A lone histidine sits among the aliphatic side chains of a helix in the target, a DUF4398 domain-containing protein from a Verrucomicrobiota bacterium. This helix and its neighbouring loops formed the site modelled for a nanobody. All structures were computed, and the consequence of each mutation was inferred from the modelled interface rather than measured.

Target sequence: MRTTKTTRATVICMVLSGCVALTACKRASDEPRLETKNPKVAASQLEQAFASAPSDVAEQAKAAAQAMQAGEYERAITSLEAVRGQENLTLEQGMAVHSSVVSMEAKLIQAIQAGDPNAKRAYELLKALKRN

Starting nanobody: QVKLQESGGGLVQPGGSLRLSCASSVPSVKFFFMGWYRQAPGKQRELVAGIFSTWLKFYADSVKGRFTISRDDAKNTVFLQMNSLTTEDTAVYYCNARRTAGGREIEYWGQGTQVTVSS

Backbone model:
């Protein structure tokens, strides 16, 4: 039987046996965040995912989040490149970086459509960050 | 229904290579994450490698430098190139994919493909 462990939506599957309490508590603190296209939400997720990281990495993630909150996407992309390049990112940290990229892309596409000339440059930098 | 189909497993000698593939039965359904887990006899399932739709990649320490994950977005397929295999790599390898729908994360698992490394 292939049961997903308690790290995700396991609360539903385990409740039937009455021994699920520990998994429910664990879910609240360690669940991966949903993908988002809102840069302010993604910035919060990025800071949270890296709160326990080594100080250098945590500072770069915080700088990226602050730049995202301020709409300074070129600076945010530079800081994310440093964070993405770190070894041993957790899955939760990777999801936060992913959402940061996706949310900035969504905003830059909107800005290009609205005629913002600086958005094209930032969008090209973001494409280079995605690399593949 | 979305189904994940693994292929490429088999028997290989130590030092050999295998390439695993996993394709979604519904190419129009996009995933923000695809990855490979493995489970050896008597051990817990562990994440081996993963790749996001943004091409961010993750590897377990035990496979770094030997395994390479890649993704073909047009075919909605993920691959795991496994080089320099050892007997410790013997396991059932499972494909995993995740998407967001209706504000919820939906996770899919393949049936698994056996990889056996022995002389």
């Amino acid at each position: 039987m292939r049961t997903t462990k308690t790290t995700r939506a396991t609360v539903i599957c385990m409740v039937l046996s009455g021994c699920v309490a520990l998994t429910a508590c664990k879910r609240a603190s360690d669940e991966p965040r949903l993908e988002t296209k809102n840069p302010k939400v993604a910035a919060s997720q990025l800071e949270q995912a890296f709160a326990s990281a080594p100080s250098d990495v945590a500072e770069q993630a915080k700088a990226a989040a602050q730049a995202m909150q301020a709409g300074e996407y070129e600076r945010a992309i530079t800081s994310l490149e440093a964070v993405r390049g770190q070894e041993n990112l957790t899955l939760e940290q990777g999801m936060a970086v992913h959402s940061s990229v996706v949310s900035m892309e969504a905003k830059l596409i909107q800005a290009i459509q609205a005629g913002d000339p600086n958005a094209k440059r930032a969008y090209e930098l973001l494409k280079a960050l995605k690399r593949n | 229904q979305v189904k994940l189909q693994e292929s490429g497993g088999g028997l290989v000698q130590p030092g050999g290579s295998l390439r695993l593939s996993c394709a979604s039965s519904v190419p129009s359904v996009k995933f923000f994450f695809m990855g490979w887990y493995r489970q050896a006899p008597g051990k817990q399932r562990e994440l081996v490698a993963g790749i996001f739709s943004t091409w961010l990649k993750f590897y377990a320490d035990s496979v770094k430098g030997r395994f390479t994950i890649s993704r073909d977005d047009a075919k909605n397929t993920v691959f795991l190139q496994m080089n320099s295999l050892t007997t410790e790599d013997t396991a059932v390898y499972y494909c995993n994919a995740r998407r967001t729908a209706g504000g919820r994360e939906i996770e899919y698992w393949g049936q698994g493909t056996q990889v056996t490394v022995s002389s």

Residues are numbered sequentially along each chain, without an antibody numbering scheme, and mutations always refer to the binder. Initially, binder Phe32 in CDR1 and Phe52 in CDR2 both lay against that histidine, target His98. The starting nanobody served as the first lead.

## Design 1

Phe52His+Trp55Gln+Arg98Trp replaced a ring packed against target Leu91, Gly94, Met95 and His98, a CDR2 residue grazing target Lys130 and Asn132, and a CDR3 residue grazing target Pro32. Predicted binding fell relative to the current lead. No reliable pose emerged, possibly because histidine was too polar for this largely nonpolar patch.

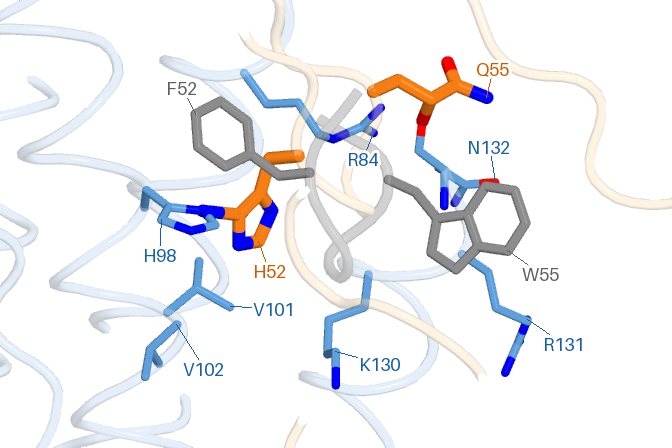
Phe52His and Trp55Gln near target His98, Val101 and Lys130, with old side chains gray, new ones orange and target residues blue. Dashes in these pictures mark polar contacts in a single prediction; the text goes by what most predictions agree on, which may be fewer bonds.

## Design 2

Phe32Leu+Phe52Asn removed both rings lying on target Met95 and His98. The modelled complex seemed more loosely bound and could not be placed confidently. The smaller side chains may have covered the helix poorly.

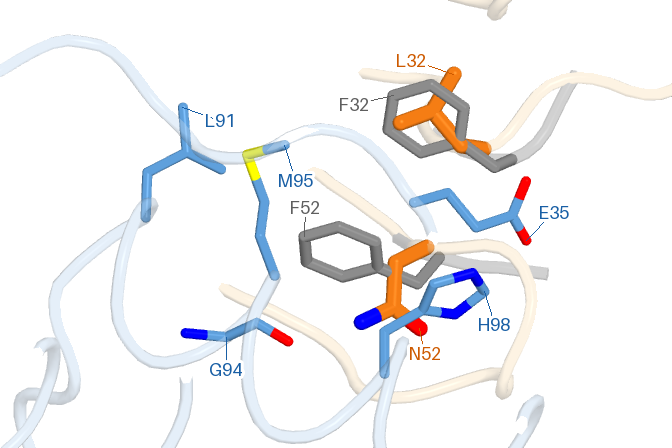
Phe32Leu and Phe52Asn, overlaid on the earlier pose, near target Met95 and His98.

## Design 3

Arg98Gln+Thr100Asp altered CDR3 residues that brushed target Pro32 and Glu35, respectively. The predicted interface became neither stronger nor weaker, and the lead stood. In a shifted pose, Gln98 had no stable partner and Asp100 grazed target Thr36, suggesting that little had been lost or gained.

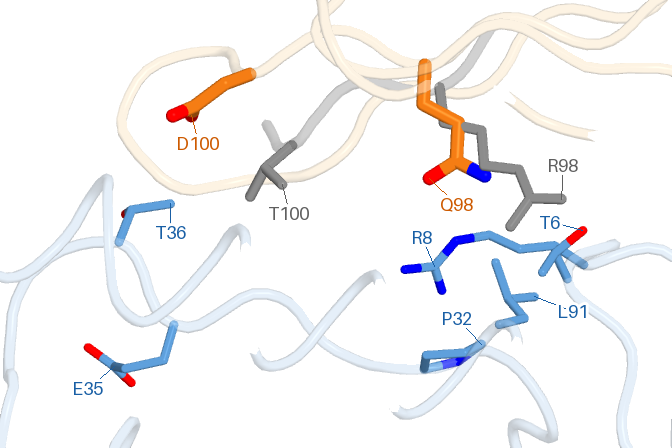
Arg98Gln and Thr100Asp near target Pro32, Glu35 and Thr36.

## Design 4

Arg104Val+Glu107Gln removed charges from CDR3 positions without steady target contacts. Predicted binding rose, and this design became the current lead. The pose shifted, but Val104 only brushed target Leu34 and Gln107 remained free, so their contacts did not explain the gain.

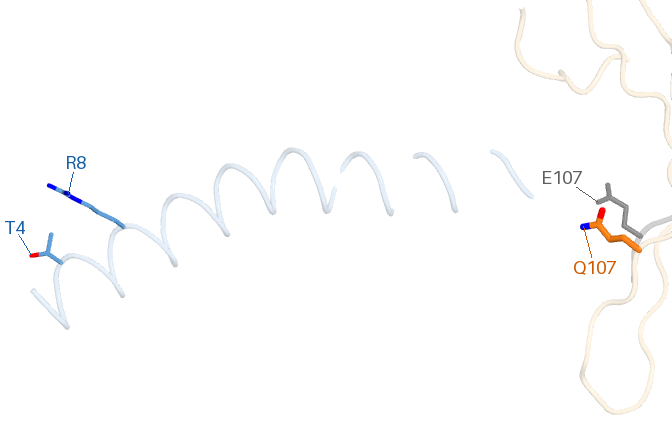
Glu107Gln with target Thr4 and Arg8.

## Design 5

Thr54Arg+Arg98Tyr replaced a CDR2 threonine that hydrogen-bonded to target His98 and packed on Val101, and an arginine now salt-bridged to target Glu31. The modelled complex appeared looser. As the binder moved, Arg54 found no partner, Tyr98 met target Arg27, and Phe32 left target Met95. New contacts from binder Trp55 and Thr100 apparently could not offset the lost polar pairings.

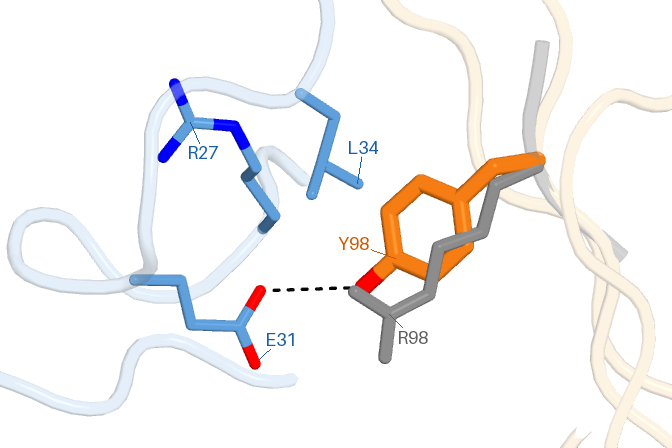
Arg98Tyr near target Arg27, Glu31 and Leu34, with the old binder overlaid on the new pose.

## Design 6

Phe52Tyr+Thr100His added a hydroxyl to the ring over target Gly94 and Met95 and enlarged a residue grazing target Leu34 and Glu35. The predicted interface became much weaker, with no dependable pose. The hydroxyl may have lacked room against the helix, although His100 could also have contributed.

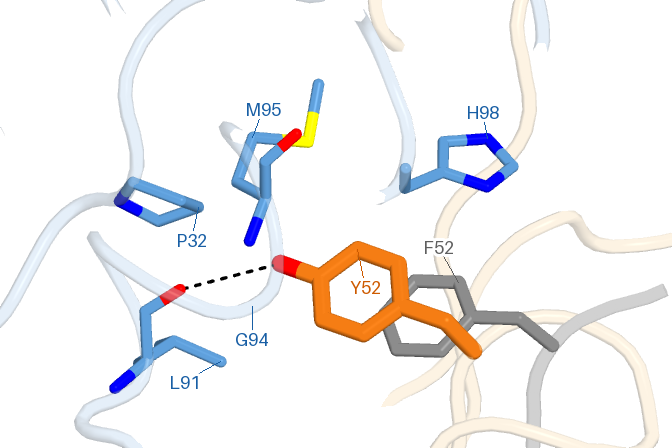
Phe52Tyr near target Leu91, Gly94, Met95 and His98.

## Design 7

Phe32His+Gly103Val+Glu105Tyr changed the ring on target Glu35 and Met95, along with CDR3 residues skimming the target loop from Pro32 to Leu34. Predicted binding dropped sharply, and the pose was uncertain. A more polar ring or crowding at the loop could have been responsible.

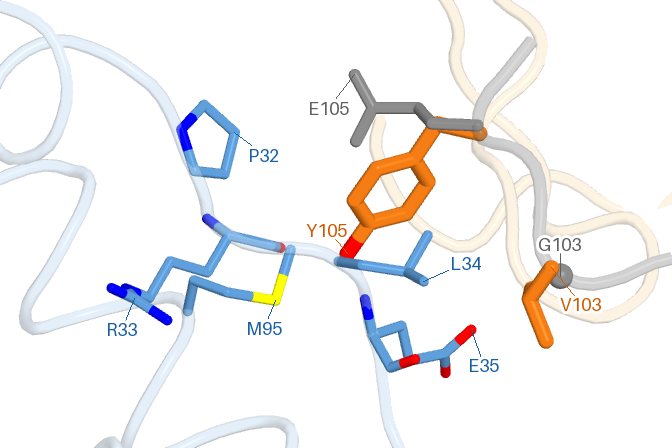
Gly103Val and Glu105Tyr, overlaid on the earlier pose, near target Pro32, Arg33 and Leu34.

## Design 8

Phe32His+Leu56Asp paired the same histidine with replacement of a CDR2 leucine resting on target Arg84 and Val97. The modelled complex seemed far looser and had no trustworthy pose. Despite the nearby arginine, burying a carboxylate against valine was probably costly, and His32 remained suspect.

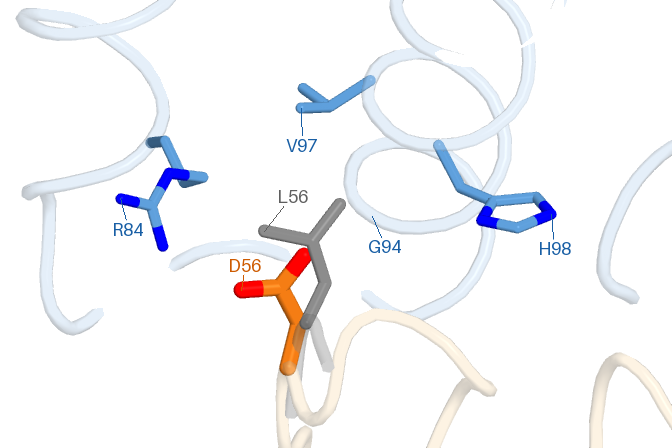
Leu56Asp near target Arg84, Gly94 and Val97.

## Design 9

Phe33Met+Leu56Phe exchanged a CDR1 ring on target Leu91 and the leucine on target Arg84 and Val97. The interface was predicted to weaken greatly, and no pose was convincing. Both replacements were hydrophobic, suggesting that shape also mattered.

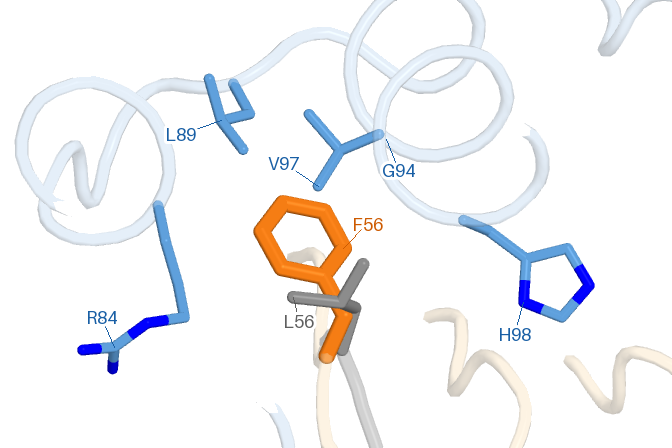
Leu56Phe, overlaid on the earlier pose, near target Arg84, Gly94 and Val97.

## Design 10

Leu56Met+Phe58Ile+Ala101Glu changed that leucine, a CDR2 ring spanning target Leu89 to Leu91, and a CDR3 alanine without a partner. Predicted binding rose markedly, making this the current lead. In the shifted pose, Met56 retained target Arg84 and Val97 and added Gly94 and His98. Ile58 kept target Leu91, Glu101 stayed free, and Phe32 left target Glu35. Flexible methionine plausibly followed the helix more closely, although its effect was not isolated.

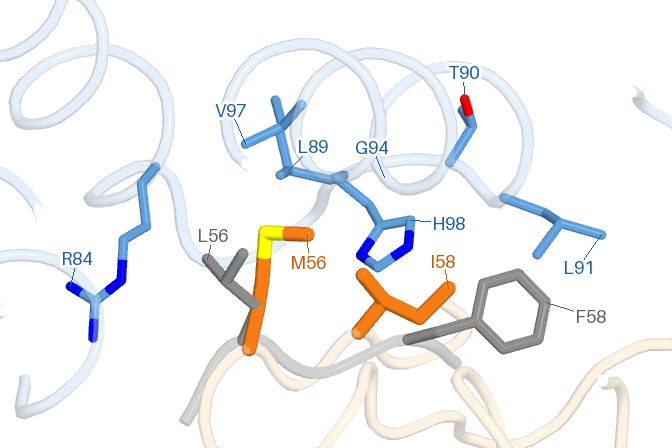
Leu56Met and Phe58Ile near target Arg84, Leu91, Gly94, Val97 and His98.

## Design 11

Ile58Gln+Arg98Tyr+Gly102Tyr replaced residues that respectively packed on target Leu91, grazed it, and made no steady contact. The modelled complex appeared much more loosely bound. The pose shifted: Gln58 hydrogen-bonded to the backbone of target Leu89, Tyr98 met target Met95, Tyr102 stayed free, and Met56 lost target His98. The hydrogen bond was perhaps a poor exchange for covering Leu91.

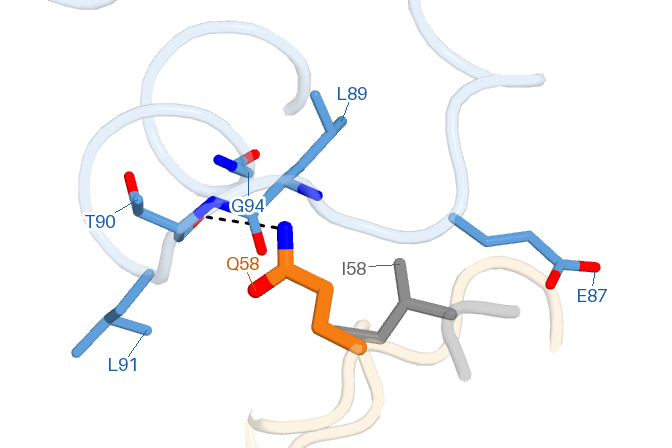
Ile58Gln near target Leu89, Thr90 and Leu91.

## Design 12

Gly103Glu+Glu105Leu altered a glycine brushing target Leu34 and Glu35 and a glutamate resting on target Arg33. The predicted interface became stronger, and this design took the lead. Glu103 formed a salt bridge with target Arg33 and hydrogen bonds to Thr36 and the Leu34 backbone, though it lay near the like-charged Glu35. Leu105 packed on target Pro32 and Met95 and paired with the Pro32 backbone. Binder Phe32 and Thr100 gained target Leu34, while Met56 lost target His98. CDR3 thus appeared to fasten the loop beside the helix.

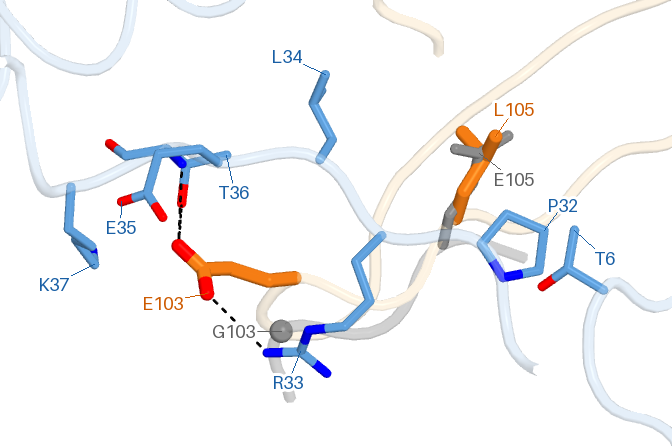
Gly103Glu and Glu105Leu along the target loop from Pro32 to Lys37.

## Design 13

Phe32Leu+Phe52Tyr changed the rings sharing target Met95 and His98, which also touched target Leu34 and Gly94, respectively. Predicted binding fell steeply, leaving no reliable pose. Even with the revised CDR3, the surface seemed intolerant of conservative changes to this pair.

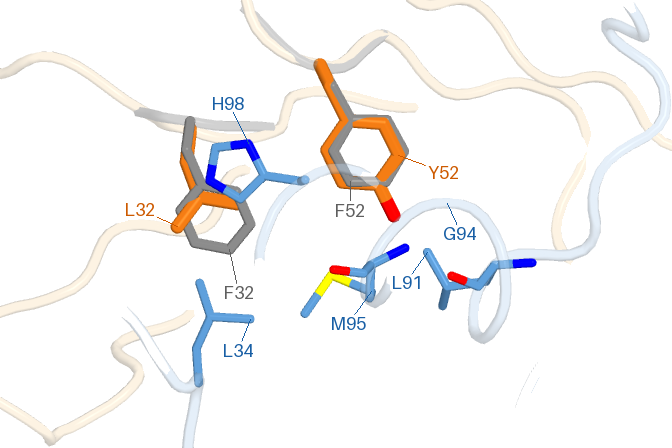
Phe32Leu and Phe52Tyr, overlaid on the earlier pose, near target Leu34, Met95 and His98.

## Design 14

Phe52Met+Glu103Tyr replaced the ring on target Gly94, Met95 and His98 and the glutamate bonded to target Arg33 and Thr36. The modelled complex seemed far less tightly bound. Met52 kept only target Gly94, while Tyr103 paired with the backbone of target Glu35 and packed on Lys37. The shifted binder gained packing through Met56 and Ile58, but Trp55 left target Val101 and Lys130, and Leu105 lost its backbone bond. The hold on both helix and loop had probably suffered.

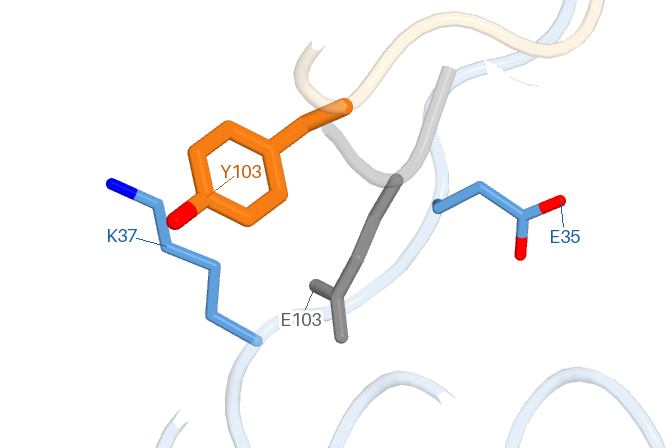
Glu103Tyr near target Glu35 and Lys37, with the old binder overlaid on the new pose.

## Design 15

Phe32Tyr+Phe33Asn changed adjacent CDR1 rings, the first on target Leu34, Met95 and His98, the second on target Leu91. The predicted interface weakened greatly. The binder adopted a different pose, with Tyr32 disengaged and Asn33 against target His98, suggesting that the original nonpolar rings had helped to orient it.

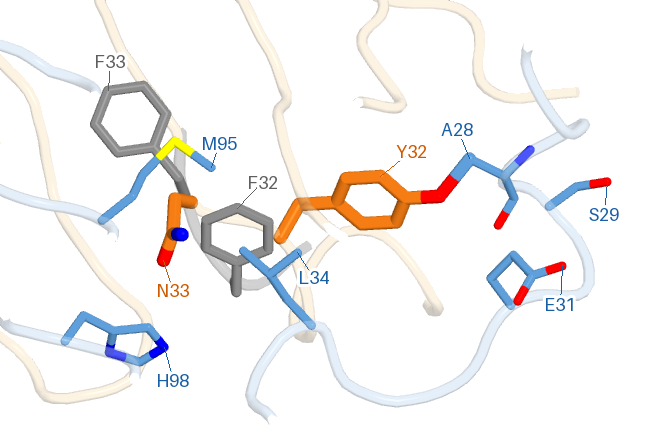
Phe32Tyr and Phe33Asn near target Leu34, Met95 and His98, with the old binder overlaid on the new pose.

## Design 16

Tyr59Arg+Tyr108Phe altered CDR2 and CDR3 tyrosines without steady target contacts. Predicted binding was essentially unchanged, and the lead was retained. Arg59 merely brushed target Glu87 and Asn88 and Phe108 remained free, consistent with peripheral positions.

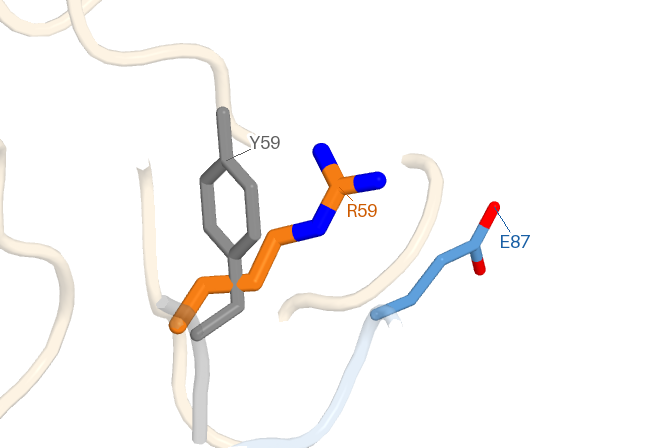
Tyr59Arg near target Glu87.

## Design 17

Trp55Asp+Lys57Val replaced a tryptophan packed on target Arg84, Val101 and Lys130 and a CDR2 lysine without a partner. The modelled complex appeared more loosely bound. After a shift in pose, Asp55 only grazed target Arg84, Val57 was free, and Glu103 no longer packed on target Glu35. Complementary charge apparently could not replace the broad indole surface.

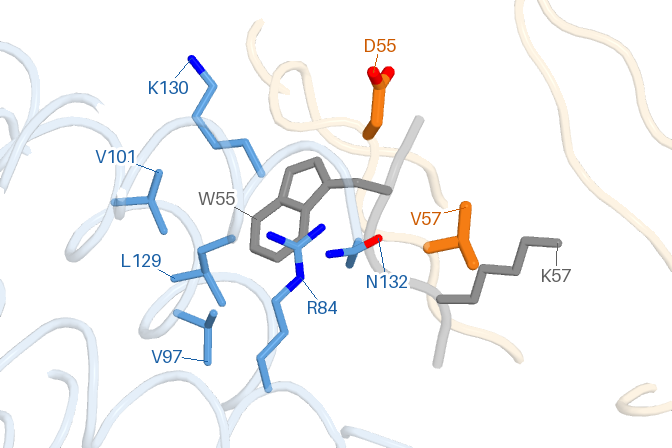
Trp55Asp and Lys57Val near target Arg84, Val101 and Lys130.

## Requirements of the site

Design 12 was the best overall, with a confidently modelled interface and far stronger predicted binding than the starting nanobody. It carried Leu56Met+Phe58Ile+Ala101Glu+Gly103Glu+Arg104Val+Glu105Leu+Glu107Gln.

Final nanobody: QVKLQESGGGLVQPGGSLRLSCASSVPSVKFFFMGWYRQAPGKQRELVAGIFSTWMKIYADSVKGRFTISRDDAKNTVFLQMNSLTTEDTAVYYCNARRTEGEVLIQYWGQGTQVTVSS

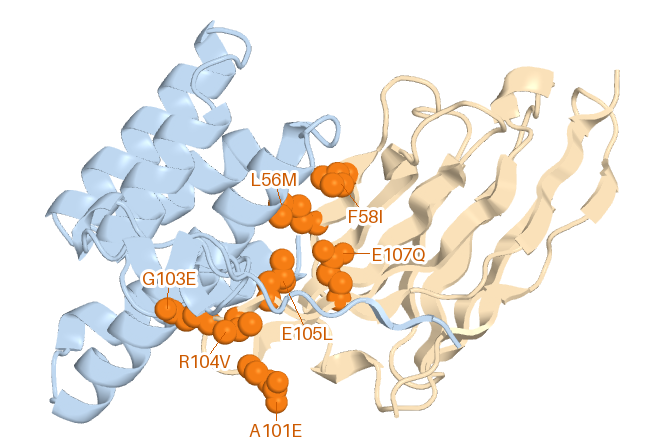
The final complex, with the target pale blue, the binder pale orange and side chains that differ from the start as orange spheres.

Because mutations always came in groups, the preferences at individual positions remained inferences. The predictions favored phenylalanine at binder positions 32 and 52, over target Met95 and His98, and at 33, against target Leu91. Around these, they favored a broad aromatic at 55 for target Val101 and Lys130, flexible methionine at 56 along target Gly94 and Val97, and a nonpolar residue such as isoleucine at 58 for target Leu91. In CDR3, they favored glutamate at 103, paired with target Arg33 and Thr36, and leucine at 105, bridging target Pro32 and Met95, with both backbones bonded to the target loop.

The predictions weighed against any tested replacement of the three phenylalanines, even by tyrosine or leucine. They also disfavored designs with aspartate at 55 or 56, phenylalanine at 56, glutamine at 58, or bulky aromatics at 98, 103 or 105.